Researcher: The target is a bacterial DUF5615 domain-containing protein, with this sequence: MKTLRYLADLHISPLTCELLREAGYFVVRVSDVLCPAASDEEILRYARKHQMIIITQDLDFSALLAITNASQPSVITLRLAIPHPHSVAKILCQVLPGVEPDLVRGAIISVTEDKVKVRTLPVH

The starting binder is this nanobody: QVQLVESGGGLVQPGRSLRLSCAASGYTISGKYVAWYRQAPGKQRELVASIFDGDTTYYADSVKGRFTISRDNGKNTVYLQMNSLKPEDTAVYYCNVGINKYWGQGTQVTVSS

Structure prediction before any mutation:
């Protein structure tokens, strides 16, 4: 297993991405690789094609994976009350090492301030 | 108010075992992220072990097979069983509940001849 590749949704702060890169993670933003108006479906197709893990604050990616019974890509959904960029980066740095095997196999990871939930793909 | 009370640290010889406890009050640990971190002098705090929802566990490579994290939801307490202790395990051990949310004061573990 090599370095995992993360694709950050538009709502993930550029500062969060920079902090993750400084911590050693490979992260690109959707706006770096797709049109700013790219749909969730386009983002999913891109992530699947390039074996990337989506980081998002939006439940729509998880819903699309469930509807289509997909086994990839893995999605990390942040459900934080106040997603300050430094706090988000710190939370991700704390959580990501423990879920890497799940992310490789295909999973939806839900992260709050209190919990990390892992749901194996496909959702069924 | 949330309180985390750590205990079980001490001075032990290499090869021996210790069990750390972290009793939580004011915050229910069931279903929550719980972890142990450690910090040796002059070094950054590092993750040792954690439990996620569904009781999935993670261990740092340096402690796999020797340390076991567990919890007793009835006592609202997190444990770290540390077997086959090495001098390299010498550090202050911190209990963490919630993701970077609540921290204990730390308990010293010293492993030396």
């Amino acid at each position: 297993m090599k370095t995992l590749r993360y694709l950050a949704d538009l709502h993930i702060s550029p500062l969060t991405c920079e902090l993750l890169r400084e911590a050693g993670y490979f992260v690109v933003r959707v706006s770096d690789v797709l049109c700013p108006a790219a749909s969730d479906e386009e983002i999913l197709r891109y992530a699947r094609k390039h074996q990337m893990i989506i980081i998002t604050q939006d439940l729509d990616f998880s819903a699309l994976l469930a509807i289509t019974n997909a086994s990839q890509p893995s999605v990390i959904t942040l459900r934080l009350a106040i997603p300050h960029p430094h706090s988000v980066a710190k939370i991700l740095c704390q959580v990501l090492p423990g879920v890497e095997p799940d992310l490789v196999r295909g999973a939806i990871i839900s992260v709050t301030e209190d919990k990390v939930k892992v749901r194996t793909l496909p959702v069924h | 108010q949330v309180q985390l009370v750590e205990s079980g640290g001490g001075l032990v010889q290499p090869g021996r075992s210790l069990r750390l406890s972290c009793a939580a009050s004011g915050y229910t640990i069931s279903g929550k992220y719980v972890a142990w971190y450690r910090q040796a002098p002059g070094k950054q705090r590092e993750l040792v072990a954690s439990i996620f929802d569904g009781d999935t566990t993670y261990y740092a490579d340096s402690v796999k097979g020797r340390f076991t994290i567990s919890r007793d939801n009835g006592k609202n307490t997190v444990y770290l069983q540390m077997n086959s202790l090495k001098p390299e395990d010498t550090a202050v051990y911190y209990c963490n509940v919630g993701i970077n949310k609540y921290w204990g004061q730390g308990t010293q573990v010293t492993v030396s001849s």

All structures and effects on binding here are computed, and none has been measured.

What happens with D53Y and N96T in the binder?

Modeller: The pair is predicted to diminish binding sharply. In the starting design, our reference, binder Asp53 pairs its backbone with target Val116 and rests against Lys117, while binder Asn96 hydrogen-bonds to target Gln94. The variant has no reliable pose. A bulky tyrosine might crowd the target's strand, or threonine might not reach Gln94, but the two effects cannot be separated.

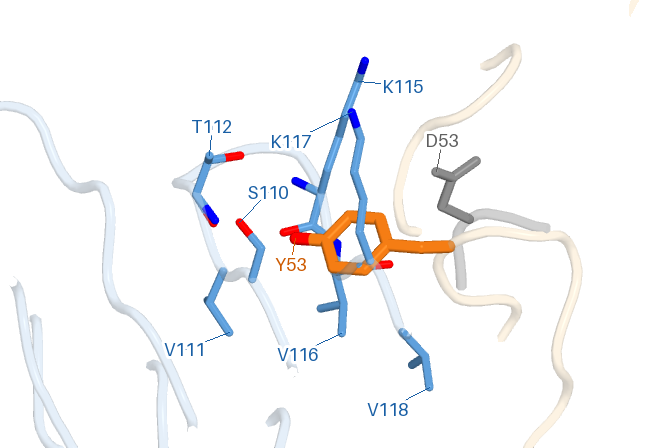
D53Y, overlaid on the reference pose near target Val116, Lys117 and Val118, with the old side chain gray, the new one orange and target residues blue. Dashes in these pictures mark polar contacts in a single prediction; a bond that most other predictions lack is treated as absent in the text.

Researcher: What does Y33K do?

Modeller: It scores far below the reference. Binder Tyr33 lies against target Gln94 and forms a backbone hydrogen bond with Asp114. With lysine, the binder's placement is uncertain. A positive charge may be unwelcome beside a target strand that already carries Lys115 and Lys117.

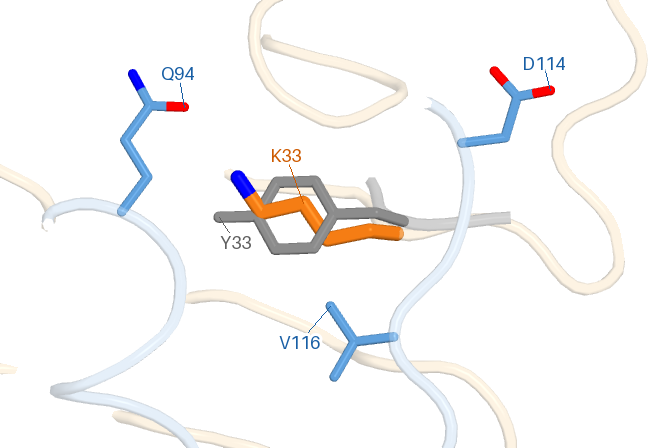
Y33K with target Gln94, Asp114 and Val116.

Researcher: And Y33H at the same position?

Modeller: That is expected to hurt too, though less than lysine. Histidine keeps a ring, but a smaller and more polar one that may sit differently against target Gln94. There is no dependable pose to confirm this.

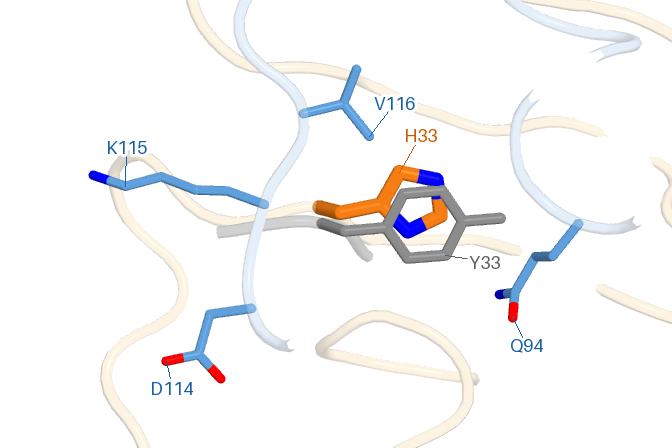
Y33H beside target Gln94, Asp114, Lys115 and Val116.

Researcher: How about G31Q with Y58M?

Modeller: Together they are expected to reduce affinity. Binder Gly31 only grazes target Lys115, while binder Tyr58 covers target Pro97 and Gly98. Proline and glycine offer a surface that suits a flat ring, and flexible methionine may cover it less well. The variant's geometry is unresolved, however, and the glutamine could also be responsible.

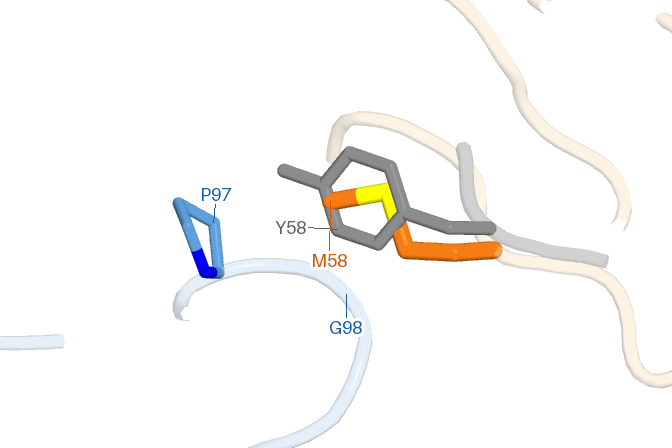
Y58M next to target Pro97 and Gly98.

Researcher: What about G31S with Y33N?

Modeller: This variant scores about level with the reference and is not kept. Binder Ser31 brushes target Lys115, as glycine does. Binder Asn33 gives up the contact with target Gln94 but keeps the backbone bond to Asp114, leans on Lys115 and hydrogen-bonds to the Val116 backbone. These contacts may make up for the missing ring, at least alongside the serine.

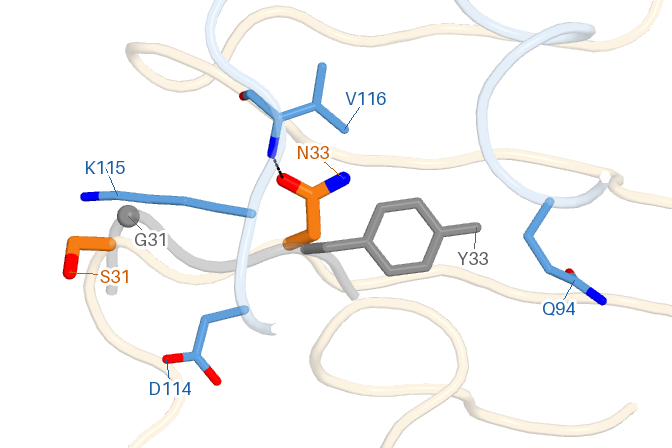
Y33N and G31S with target Gln94, Asp114, Lys115 and Val116.

Researcher: How does Y27H fare?

Modeller: It is predicted to boost binding greatly and becomes the reference. Binder Tyr27 touches and hydrogen-bonds to target Asp114, whereas histidine makes no lasting contact. Elsewhere, binder Tyr33 now meets target Val116, and binder Asp53 bonds to the backbone of target Val118. The binder may settle better along that strand, since the local loss of contact does not explain the gain.

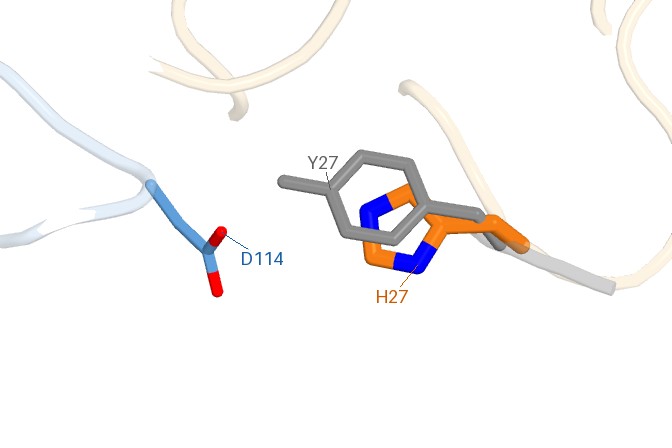
Y27H near target Asp114.

Researcher: With His27 in place, what do N96S and G98H do in CDR3?

Modeller: They are expected to hurt badly. In the reference, binder Asn96 bonds to target Gln94, and binder Gly98 skims target Gln94, Glu113 and Asp114. The variant cannot be placed with confidence. Serine may be too short for the bond, and histidine may disturb a loop shape that glycine allows.

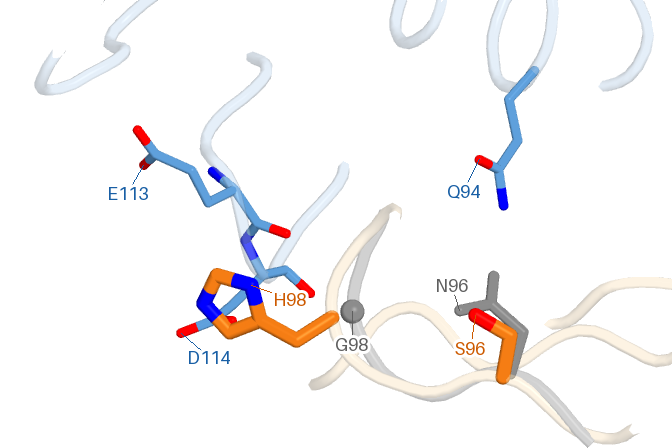
G98H and N96S, overlaid on the reference pose, with target Gln94, Glu113 and Asp114.

Researcher: And D53L together with G98D?

Modeller: A large reduction in affinity is expected. Binder Asp53 contacts target Lys117 and the Val118 backbone, and leucine has neither its charge nor its side-chain hydrogen bonding. Binder Asp98 would bring a negative charge near target Glu113 and Asp114. Both are plausible causes, but no trustworthy pose distinguishes them.

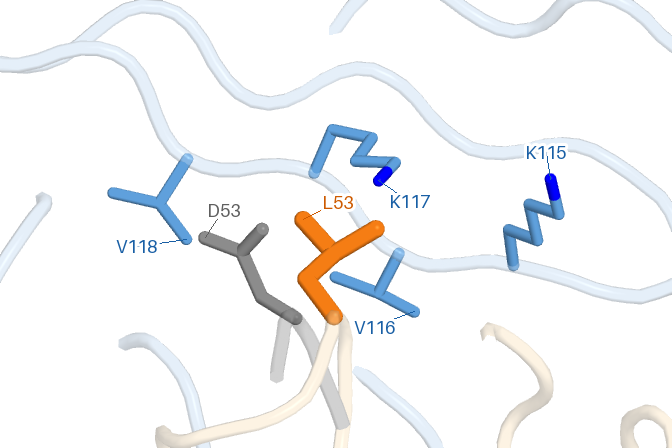
D53L, overlaid on the reference pose, beside target Lys115 through Val118.

Researcher: What comes of G31N with N100T?

Modeller: The pair scores above the reference, and both mutations are carried forward. Binder Asn31 still only grazes target Lys115. Binder Asn100 has a backbone hydrogen bond to target Gln94, whereas Thr100 rests on Lys90 and Ile91 in the target's helix, where its methyl group may suit the nonpolar surface.

Other contacts shift as well. Binder Lys32 gains a salt bridge to target Asp114 but nears the like-charged Lys115, and binder Asp53 trades its bond with target Val118 for backbone pairing with Val116. Binder Tyr58 leaves target Pro97, and binder Ile99 loses its backbone bond to target Glu113. This variant alone cannot assign the credit.

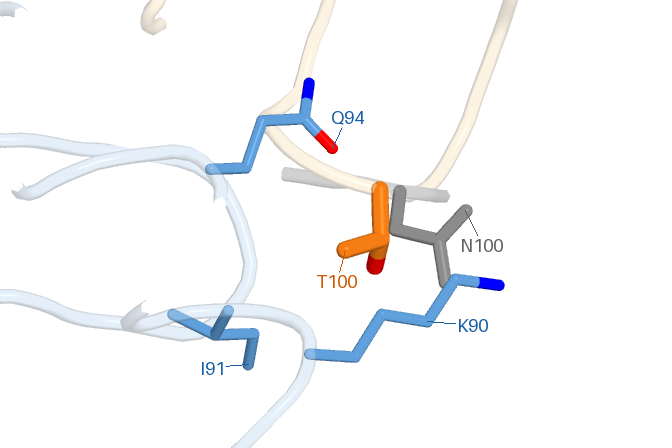
N100T with target Lys90, Ile91 and Gln94.

Researcher: What if H27Y is combined with Y58F?

Modeller: That is expected to enhance affinity, and it becomes the reference. Binder Tyr27 recovers its hydrogen bond to target Asp114, while binder Lys32 loses both its salt bridge and its closeness to target Lys115. Binder Phe58 covers target Gly98 and Pro101 just as tyrosine does, so the hydroxyl appears dispensable. Since histidine is favored at position 27 in the starting design, either that preference depends on the other mutations or Phe58 outweighs a cost there.

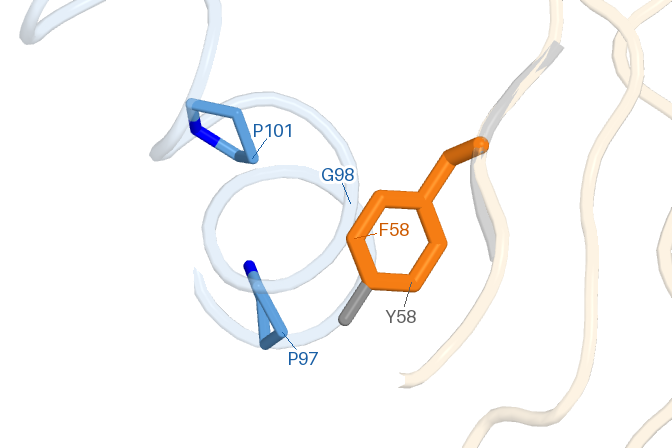
Y58F beside target Pro97, Gly98 and Pro101.

Researcher: How do F52L and G98H compare with that reference?

Modeller: They score far below it. Binder Phe52 spans target Val99, Val116 and Val118, while leucine reaches only Val116. Binder His98 presses against target Glu113 and Asp114 and bonds to the Glu113 backbone, but binder Tyr27 loses its bond to target Asp114 and binder Ile99 leaves target Val116. Poorer coverage of the valines and a displaced CDR3 could both contribute.

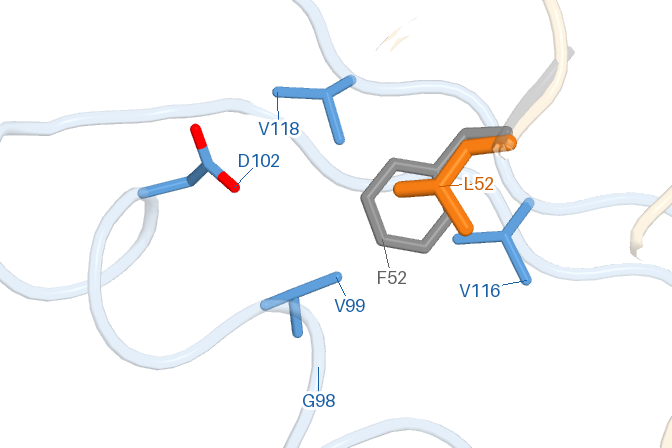
F52L among target Val99, Val116 and Val118.

Researcher: What does I99T do by itself?

Modeller: It is predicted to diminish binding severely. Binder Ile99 sits between the target's helix and strand, touching Ile91, Gln94, Val95, Asp114 and Val116. Threonine keeps the backbone bond to target Gln94 and adds a bond to the Glu113 backbone, but it lies against Glu113 and Asp114, away from the hydrophobic residues. New polar contacts apparently cannot replace filling that nonpolar groove.

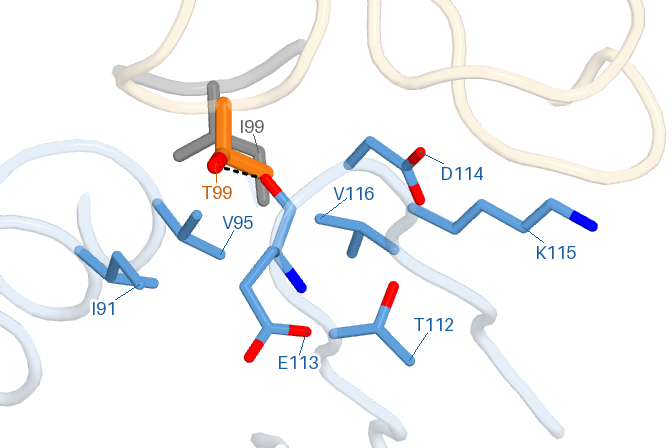
I99T with target Ile91, Val95, Glu113, Asp114 and Val116.

Researcher: And Y33N paired with G98N?

Modeller: This pair is expected to hurt a great deal. Binder Asn33 keeps the backbone bond to target Asp114 and the contact with Val116, and adds Lys115. Binder Asn98 now touches target Asp114, while binder Tyr27 loses its bond there and binder Ile99 loses target Val116. Y33N is tolerated in its earlier pairing, so suspicion falls on replacing the glycine, although the background differs.

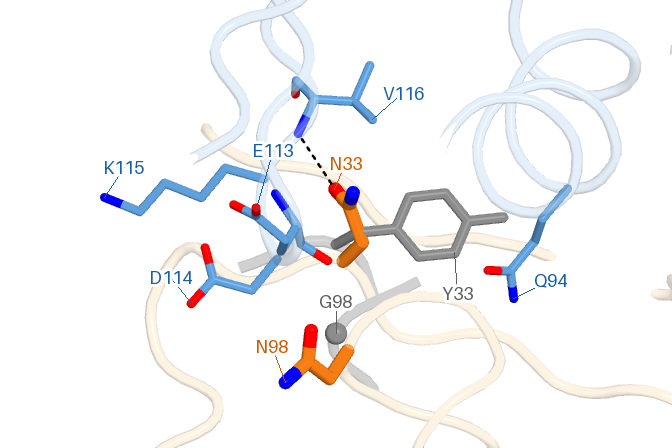
Y33N and G98N near target Gln94 and Glu113 through Val116.

Researcher: What about G98A alone?

Modeller: It scores below the reference. Alanine, like glycine, hardly meets target Glu113 and Asp114. Yet the hydrogen bonds from binder Tyr27 to target Asp114 and from binder Tyr37 to target Gln94 disappear, and binder Ile99 again leaves target Val116. Such effects from one methyl group suggest that glycine permits a loop shape that positions the surrounding residues.

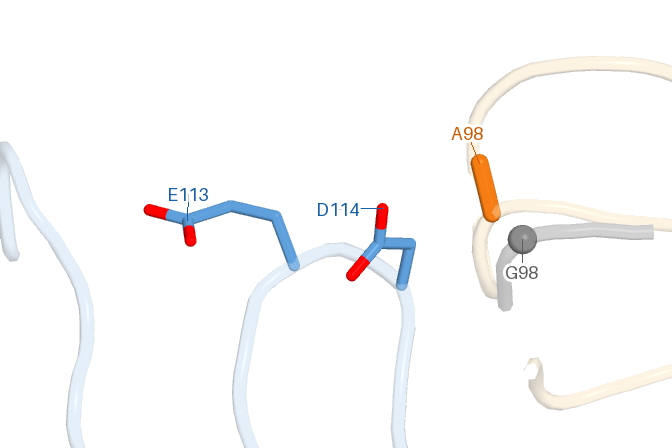
G98A beside target Glu113 and Asp114.

Researcher: How does T100A turn out?

Modeller: It is expected to reduce affinity. Binder Thr100 touches target Lys90 and Ile91, but alanine retains only Lys90, and binder Tyr37 loses its bond to target Gln94. Alanine is probably too small to cover this part of the helix.

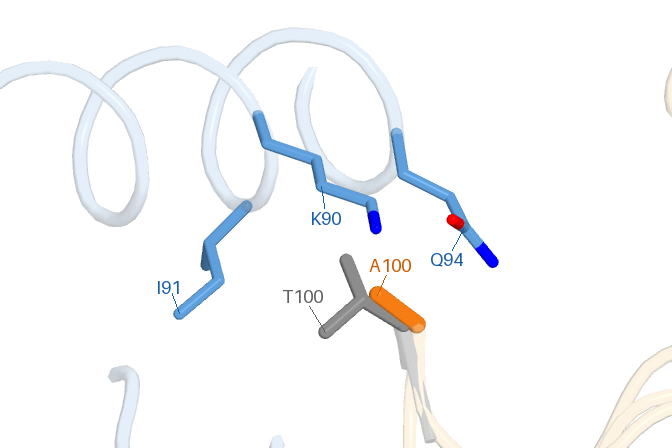
T100A with target Lys90, Ile91 and Gln94.

Researcher: What happens with K32H and T100Y?

Modeller: The prediction is greatly diminished binding. In the reference, binder Lys32 lies along target Asp114 and Lys115, and binder Thr100 meets the helix. No convincing pose emerges for the variant. Tyrosine may be too large for threonine's place, or histidine may fit less well than a flexible lysine.

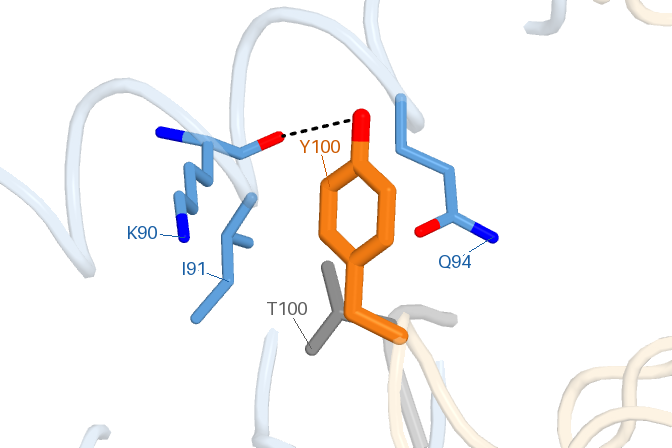
T100Y near target Lys90, Ile91 and Gln94.

Researcher: And T100N on its own?

Modeller: It scores far below the reference. Binder Asn100 leaves target Lys90 and Ile91 for Gln94, making a backbone hydrogen bond there while binder Ile99 loses its own. This mutation restores the starting residue while retaining binder Asn31, so it supports threonine as the useful part of the earlier pair. A compact, partly nonpolar side chain seems to suit this site.

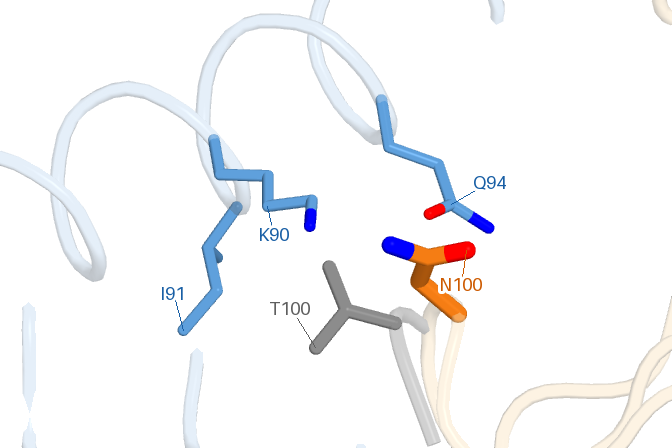
T100N beside target Lys90, Ile91 and Gln94.

Researcher: What do Y27N and G98R do together?

Modeller: They are expected to reduce affinity sharply. Binder Asn27 lacks tyrosine's bond to target Asp114 and finds no stable partner. Binder Arg98 reaches target Glu113, but binder Tyr37 and Ile99 both lose their hydrogen bonds to target Gln94. Even a charge that complements the acidic loop may not repay the loss of glycine, though Y27N could share the blame.

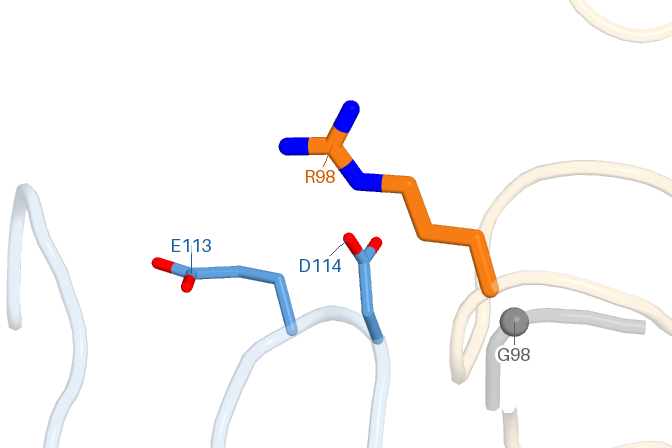
G98R with target Glu113 and Asp114.

Researcher: Which design is best overall?

Modeller: It is the one carrying G31N, Y58F and N100T, with position 27 back to tyrosine. It scores far above the starting design, and its interface is predicted with confidence.

Its sequence is: QVQLVESGGGLVQPGRSLRLSCAASGYTISNKYVAWYRQAPGKQRELVASIFDGDTTFYADSVKGRFTISRDNGKNTVYLQMNSLKPEDTAVYYCNVGITKYWGQGTQVTVSS

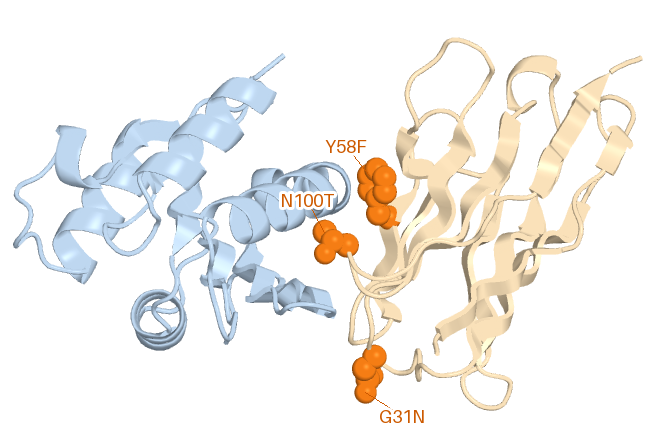
The whole final complex, with the target pale blue, the binder pale orange and the side chains changed by G31N, Y58F and N100T as orange spheres.

Researcher: So what does this target want from a binder?

Modeller: The predictions favor hydrophobic coverage of its helix and neighboring strand. Binder Ile99 fills the groove at target Ile91, Val95 and Val116, and binder Thr100 adds a compact contact with target Lys90 and Ile91. Single mutations support both, along with glycine at binder position 98. Aromatic rings appear to suit binder position 52, over the target's valines, and position 58, over target Gly98 and Pro101, though that evidence comes from paired mutations.

Polar contacts surround this core. Binder Tyr37 and Asn96 hydrogen-bond to target Gln94, while target Asp114 takes a hydrogen bond from binder Tyr27 and a salt bridge from binder Lys101. Binder Tyr33 and Asp53 pair their backbones with target Asp114 and Val116, respectively.

In the binder, the predictions disfavor adding a side chain at 98, making 99 polar, placing alanine or asparagine at 100, and placing lysine or histidine at 33. They also weigh against gaining a hydrogen bond at the expense of the nonpolar core.